The target is a YlxR domain-containing protein from Bacillota.

Target sequence: MKQKKIPLRMCLGCKEMKPKRELIRVVKNNEGEISIDLVGKKPGRGAYICRSADCLEQAIKAKRLEKAFETTIDMDIYNILKNQLEENDE

Starting nanobody binder, numbered sequentially along the chain: QVQLQESGGGLVQAGGSLRLSCTTSGRTGNIFYLSWFRQAPGEEREFVGAISRYSGNTYYADSVKGRFTISRDNAKNTFYLQMNSLKTEDTAVYYCAAKESYTPPPKLKKYDYWGQGTQVTVSS

Predicted complex (target, then binder):
Amino acid sequence: MKQKKIPLRMCLGCKEMKPKRELIRVVKNNEGEISIDLVGKKPGRGAYICRSADCLEQAIKAKRLEKAFETTIDMDIYNILKNQLEENDE
Amino acid sequence: QVQLQESGGGLVQAGGSLRLSCTTSGRTGNIFYLSWFRQAPGEEREFVGAISRYSGNTYYADSVKGRFTISRDNAKNTFYLQMNSLKTEDTAVYYCAAKESYTPPPKLKKYDYWGQGTQVTVSS
Repeated sequence: MKQKKIPLRMCLGCKEMKPKRELIRVVKNNEGEISIDLVGKKPGRGAYICRSADCLEQAIKAKRLEKAFETTIDMDIYNILKNQLEENDE
Repeated sequence: QVQLQESGGGLVQAGGSLRLSCTTSGRTGNIFYLSWFRQAPGEEREFVGAISRYSGNTYYADSVKGRFTISRDNAKNTFYLQMNSLKTEDTAVYYCAAKESYTPPPKLKKYDYWGQGTQVTVSS
């Protein structure tokens, strides 16, 4: 079995290292704006979550995204992430 | 990517009302804000108002507060600008726009997608 040279990142939900491609990247830029980065090229501080409802719920309950970005995360961000679970099966 | 199309512009007398529509299509899943801007000839584009996609919170420029209302119909992929008590200074091309980043309230630069505009003319 050949091992791929894909960067690994930690999921804030399950805390496991996963190939970056399997994760949703959330980015906070230098102006404090938060966005979803589907390509992985947006500048800013990145945080990663598995494409899994369980991982999203665990990250929400533990406030890990808020901790990673040092800011309050509200329902608009979590609803966008839930939509990504339904729209993207990469 | 995301396409935006305005409709509903036209000629209206001062004191009158008009409702603009903006239909969205494409990959809209990352849109945090839907917004209206306007631009009169020879002036810079100015913010009119915004609605957040999921919470429904609205934001308005001071010049339109109490007169304009933003609403949406997710089933039709459409959001609206209801304009009441129109004034001649409301005459402009109105644009809908979409933003893929989030701060409450929205920062007014770096909107990602824009419609082509619809003319609103308010006669005295």

All structures and effects on binding described here come from computational prediction, not from laboratory measurement.

Suppose someone swaps N30→Y/E100→N/K107→N into the starting binder. Would that be an upgrade for binding? No, it is predicted to be a large downgrade. In the starting design, N30 in CDR1 rests against target I36 and hydrogen-bonds to target Q84. In CDR3, E100 grazes the target and K107 lies against target E31 and E33. The mutant cannot be placed reliably, so crowding by tyrosine and the loss of a useful positive charge are only possible causes. The starting design remains the baseline.

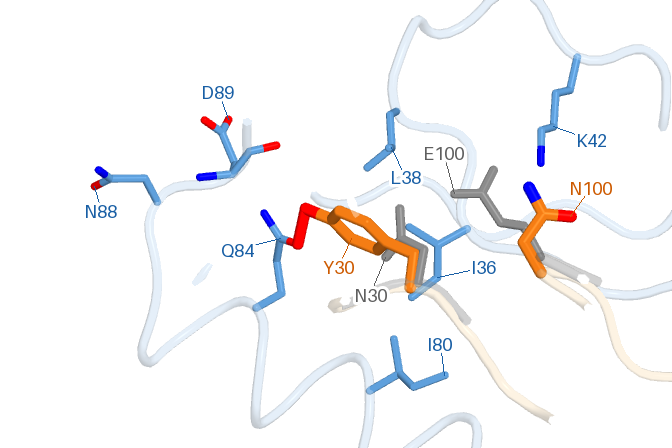
Binder N30→Y/E100→N near target I36, K42 and Q84, with old side chains in gray, new ones in orange and target residues in blue. The close-ups each come from a single predicted structure, whose polar contacts are dashed; the description keeps to bonds found in a majority of the models.

True or false: the S52→T/Y102→Q/K107→R mutant would outperform the baseline. True, it is predicted to bind better, and it becomes the baseline. Q102 keeps tyrosine's backbone-to-backbone hydrogen bond with target I34 and adds hydrogen bonds to the backbone of target T72 and D74, a loop that may suit a slim, flexible amide. Binder position 52 still only brushes target D76, while R107 lacks the lysine's steady contacts in this model. Glutamine is a plausible contributor, though this mutant does not isolate it.

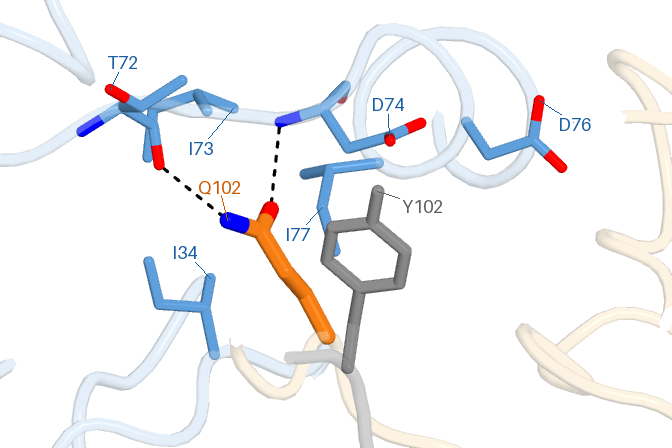
Binder Y102→Q with target I34, T72, D74 and I77.

Would the binder bind better or worse after S101→A? Better, according to the prediction, and A101 is carried forward. This CDR3 residue only skims target E33, I34 and S35, with or without its hydroxyl, so the contacts do not explain the gain.

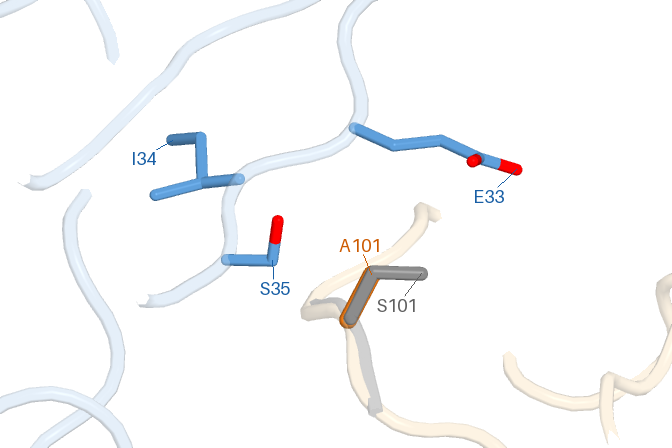
Binder S101→A beside target E33, I34 and S35.

Is the K99→S/T103→G/P106→S mutant affinity-enhancing, affinity-reducing or neutral? It is computed to be affinity-enhancing, and all three CDR3 substitutions join the baseline. S99 gives up lysine's salt bridge to target E33, G103 loses most of threonine's contact with that residue, and position 106 has no lasting contact either way. Elsewhere, binder E100 gains a salt bridge to target K42, N30 settles against target L38, and Y54 hydrogen-bonds to target N83. Smaller or more flexible residues may let the loops seat better, but no single substitution can take the credit.

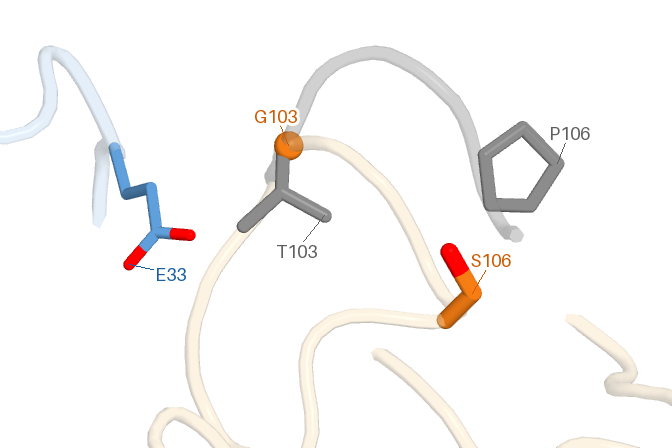
Binder T103→G/P106→S with target E33.

The N30→S/S55→G/Q102→Y mutant is claimed to bind better than the baseline. Agree or disagree? Disagree; it is predicted to bind far worse. In the baseline, N30 hydrogen-bonds to the backbone of target I36, S55 in CDR2 to target D76, and Q102 to the backbone of target T72 and D74. The substitutions put polar contacts at risk in all three loops, but no dependable complex emerges to show which matters most.

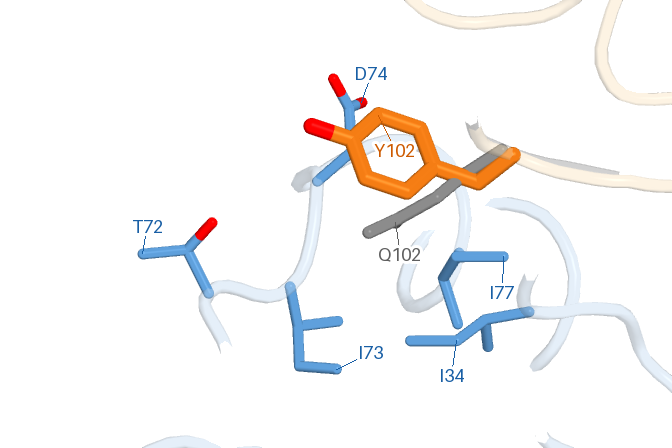
Binder Q102→Y near target I34, T72, D74 and I77.

Before G29→Q/N30→I/R107→N goes on an order sheet, does it hurt binding? Yes, predicted binding suffers. I30 nestles among target I36, L38 and I80, but its side chain cannot make asparagine's hydrogen bond. R107, which in this baseline forms a salt bridge with target E33, gives way to an asparagine that hardly reaches it. Position 29 stays peripheral, while binder R27 gains contact with target L38 and Y54 loses its packing against target D76. The added hydrophobic contact apparently fails to repay the losses.

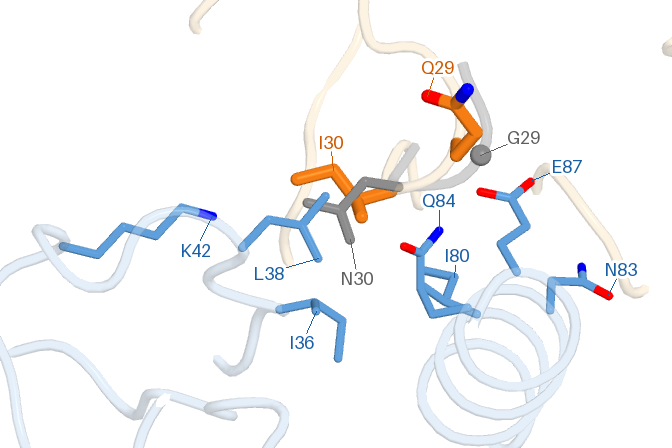
Binder G29→Q/N30→I with target I36, L38, I80 and Q84.

Suppose the binder receives R27→I/F32→I/Q102→L. Is that an upgrade? No, it is a steep downgrade in predicted binding. R27 is marginal in the baseline, but F32 in CDR1 spreads across target D74, D76, I77 and I80. Isoleucine probably covers less of this surface, and leucine at 102 has no amide to offer the target backbone. Both explanations are inferences, since the mutant has no trustworthy bound arrangement.

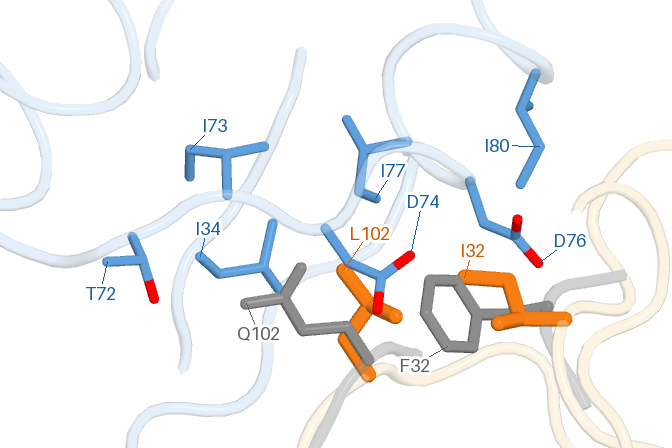
Binder F32→I/Q102→L with target I34, D74, D76, I77 and I80.

True or false: N30→D/F32→Y/S55→F would outperform the baseline. False, it is expected to underperform badly. D30 lacks the amide that can donate a hydrogen bond to the backbone of target I36. Y32 adds a hydroxyl to a well-packed ring, and F55 replaces a small partner of target D76 with a bulky nonpolar one. Any of these could be responsible, as the mutant's position on the target is unresolved.

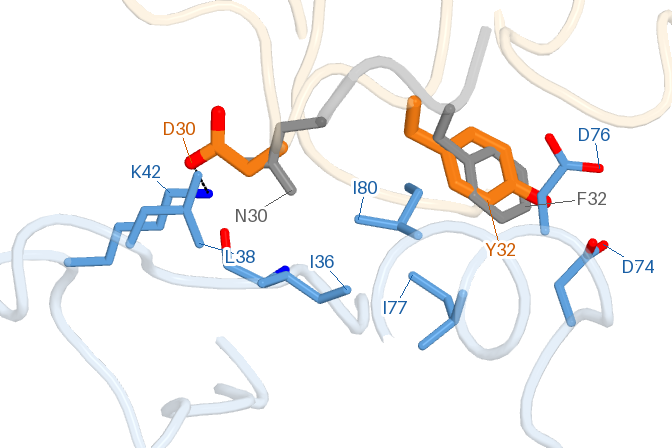
Binder N30→D/F32→Y with target I36, L38, D76 and I80.

Would binding be better or worse after Q102→R/G103→R/R107→N? Much worse, the model predicts. The mutant gives up the glutamine that engages target T72 and D74, along with the arginine paired with target E33, and finds no convincing fit. The new arginines may be too large beside the target strand, however acidic the surroundings.

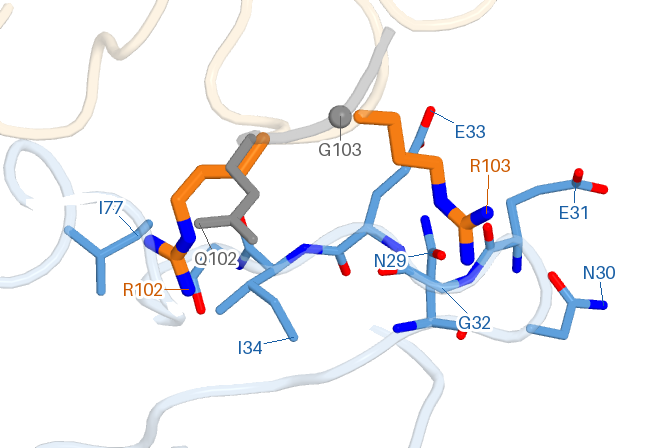
Binder Q102→R/G103→R, laid onto the baseline's pose, near target E31, E33, I34, S35 and I77.

How would you classify Q102→Y alone: affinity-enhancing, affinity-reducing or neutral? It is predicted to be affinity-reducing. Tyrosine keeps the backbone pairing with target I34 and still lies against target I34, D74 and I77. However, the hydrogen bonds to the backbone of target T72 and D74 disappear, as does the backbone bond from binder R53 to target D76. This reversal isolates glutamine's advantage and suggests that it comes from hydrogen bonding.

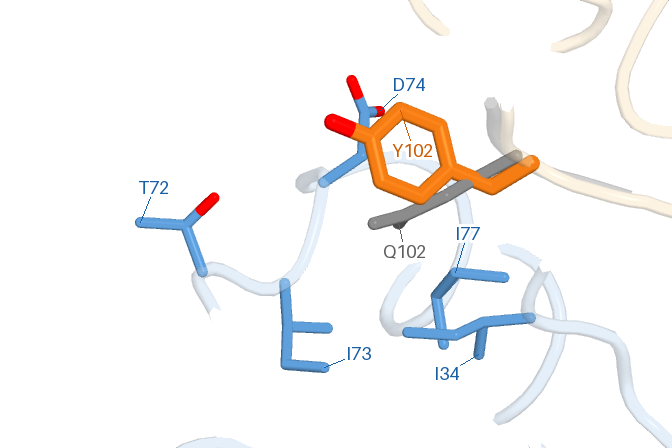
Binder Q102→Y with target I34, T72, I73, D74 and I77.

Someone claims that Q102→Y/P104→S/R107→S makes a better binder. Agree or disagree? Disagree; its modelled binding is far worse. Y102 again lacks glutamine's bonds to the target loop. S104 loses proline's faint touch on target E33, S107 loses the salt bridge to it, and binder K110 stops packing against it. The drop exceeds that of Q102→Y alone, plausibly because the hold on target E33 also loosens.

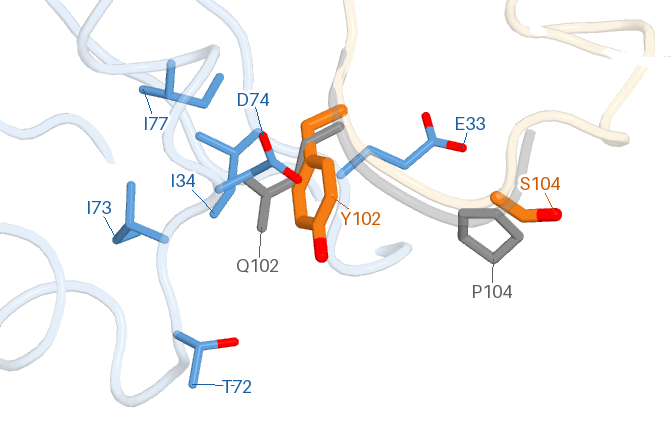
Binder Q102→Y/P104→S with target E33, I34, T72 and D74.

Before anyone orders I31→W, does it hurt binding? Yes, predicted binding suffers greatly. Both isoleucine and tryptophan make only glancing contact with target I80, so the interface offers no explanation. The large ring might disturb the shape of CDR1 between binder N30 and F32.

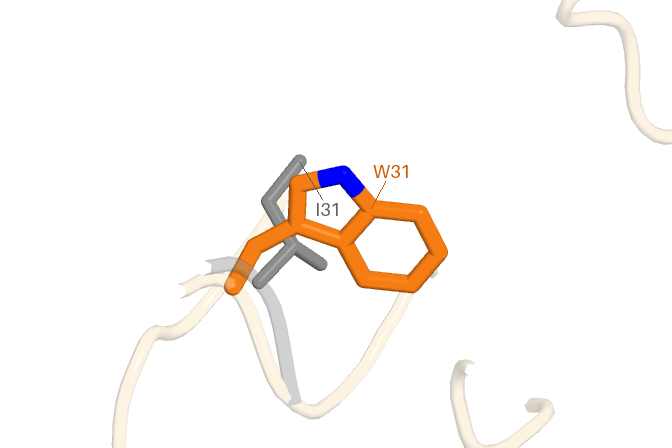
Binder I31→W, with no target residue close enough to be drawn.

Suppose N30→M/Y54→T/K110→Y is swapped in. Would that upgrade binding? No, it is a predicted downgrade. M30 touches target I36, L38 and Q84 but loses asparagine's bond to the target backbone. In CDR2, T54 hydrogen-bonds to target D76 and N79, yet covers less of the helix than tyrosine, which reaches target I80 and N83. Y110 trades a salt bridge with target E33 for a hydrogen bond to target E31, and binder R53 and R107 lose their contacts too. The new interactions seem insufficient to replace the old.

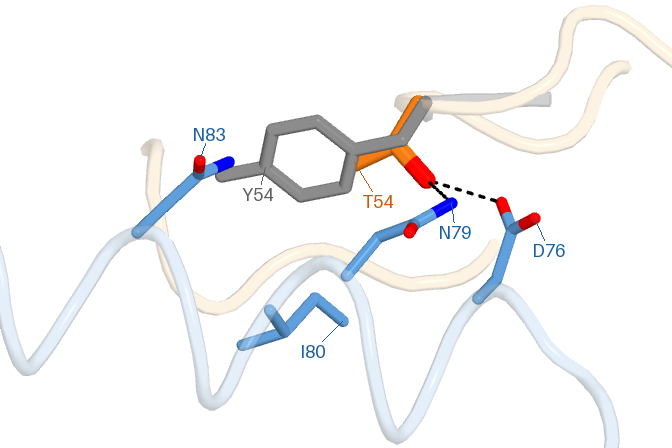
Binder Y54→T with target D76, N79, I80 and N83.

True or false: the G29→F/S55→G/Q102→Y mutant would bind better than the baseline. False, it is predicted to fall far short. Phenylalanine adds bulk where glycine just grazes target I80 and Q84, G55 lacks the hydroxyl that bonds to target D76, and Y102 is unfavorable on its own. With no reliable complex, the extra damage cannot be divided between positions 29 and 55.

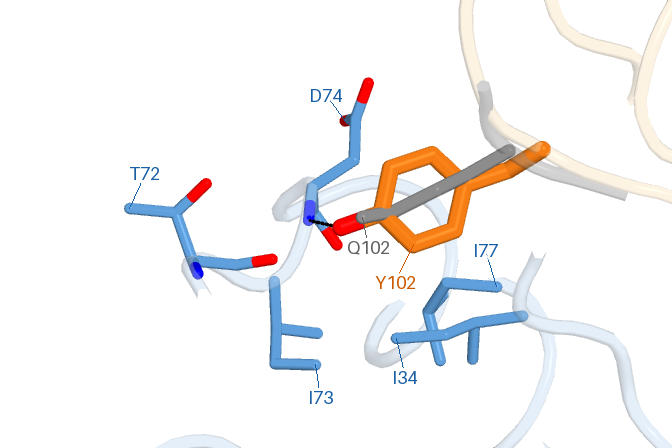
Binder Q102→Y beside target I34, T72, D74 and I77.

Does the binder fare better or worse with R27→S/F32→L/S55→R? Far worse, by prediction. S27 loses only a faint contact with target L38, while L32 no longer reaches target D74. R55 forms salt bridges with target D74 and D76, and binder N30 gains a hydrogen bond to target Q84. However, binder R53 and Y54 lose their backbone bonds to target D76, as does position 55, and Y54 stops packing against target N83. The close fit of CDR2 around target D76 appears to be worth more than the added charge pairing.

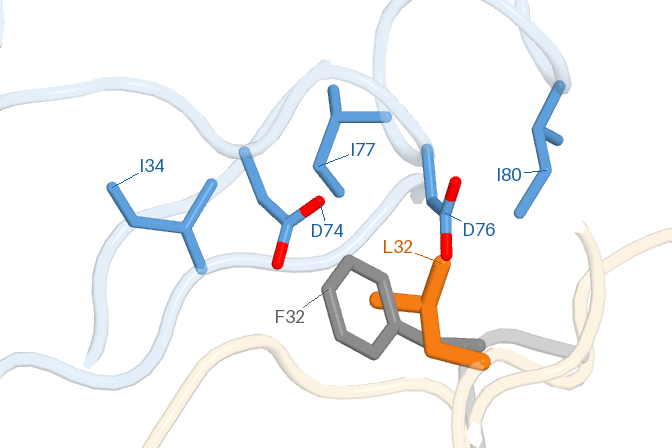
Binder F32→L with target D74, D76, I77 and I80.

Should S99→K/Q102→Y/K109→E be classed as affinity-enhancing, affinity-reducing or neutral? It is computed to be strongly affinity-reducing. K99 regains its salt bridge to target E33, but binder R107 and K110 lose theirs, with K110 pairing with target E31 instead. The basic residues may be competing for one partner. Y102 again forfeits glutamine's side-chain bonds, and E109, though without steady contact, adds negative charge to a loop facing an acidic patch.

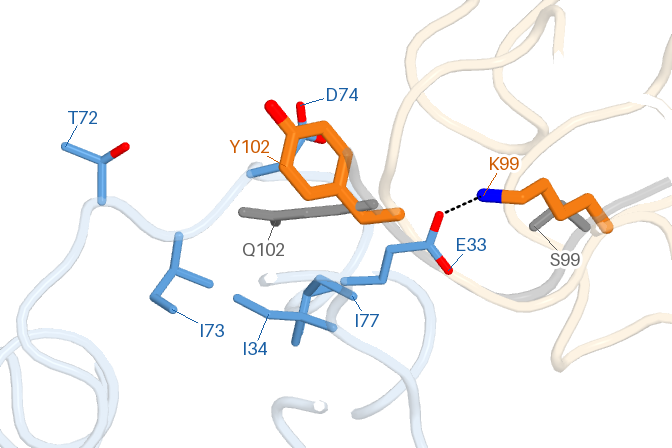
Binder S99→K/Q102→Y with target E33, I34, D74 and I77.

The claim is that I31→D improves on the baseline. Agree or disagree? Disagree; it is expected to bind far worse. I31 scarcely meets target I80, and the mutant cannot be positioned with confidence, so contacts leave the result unexplained. Together with I31→W, it suggests that CDR1 needs a medium-sized hydrophobic residue here to hold its shape.

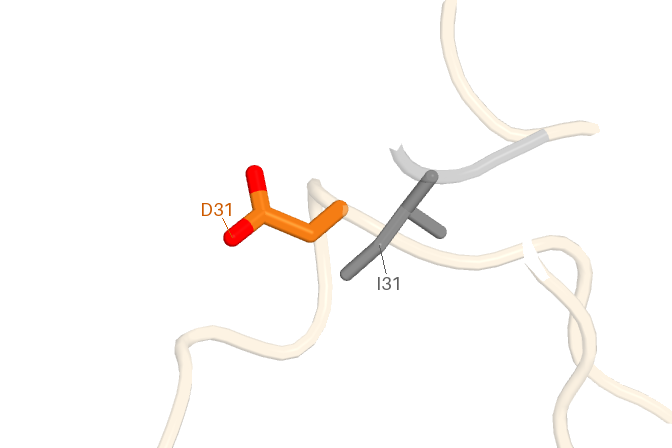
Binder I31→D, with no target residue near enough to be drawn.

The best design overall is the baseline reached with the fourth mutant. It carries S52→T/K99→S/S101→A/Y102→Q/T103→G/P106→S/K107→R, has a confidently modelled interface, and is predicted to bind far better than the starting design.

Final sequence: QVQLQESGGGLVQAGGSLRLSCTTSGRTGNIFYLSWFRQAPGEEREFVGAITRYSGNTYYADSVKGRFTISRDNAKNTFYLQMNSLKTEDTAVYYCAASEAQGPPSRLKKYDYWGQGTQVTVSS

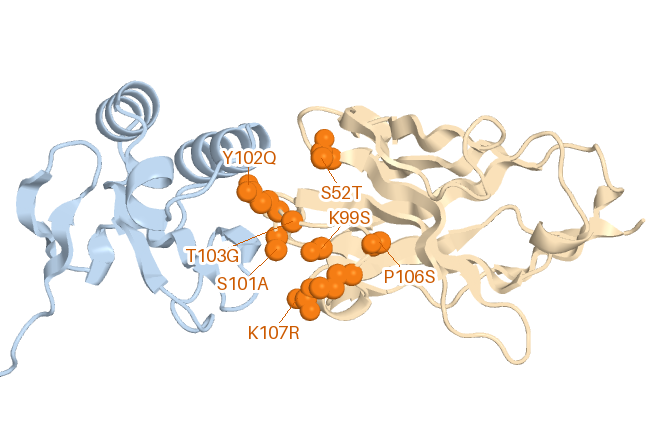
The whole final complex, with the target in pale blue, the binder in pale orange and side chains that differ from the start as orange spheres.

Against this target, the predictions favor well-placed hydrogen bonds supported by aromatic packing. The clearest preferences, each tested alone, are glutamine over tyrosine at binder position 102, where it reaches the backbone of target T72 and D74, alanine over serine at 101, and isoleucine over tryptophan or aspartate at 31. Combined substitutions suggest, less firmly, keeping the amide of N30 at target I36, the rings of F32 and Y54 on the target helix around I80, and a small S55 that lets the CDR2 backbone engage target D76. The favored CDR3 also has small residues at 99, 103 and 106, with E100 paired to target K42 and both R107 and K110 paired to target E33.

The predictions argue against trading the binder's amides at 30 and 102 for hydrophobic bulk, or putting large side chains at 31 and 55. They also disfavor mutants that gain salt bridges while losing established backbone hydrogen bonds, and they show that a residue with little target contact is not necessarily safe to change.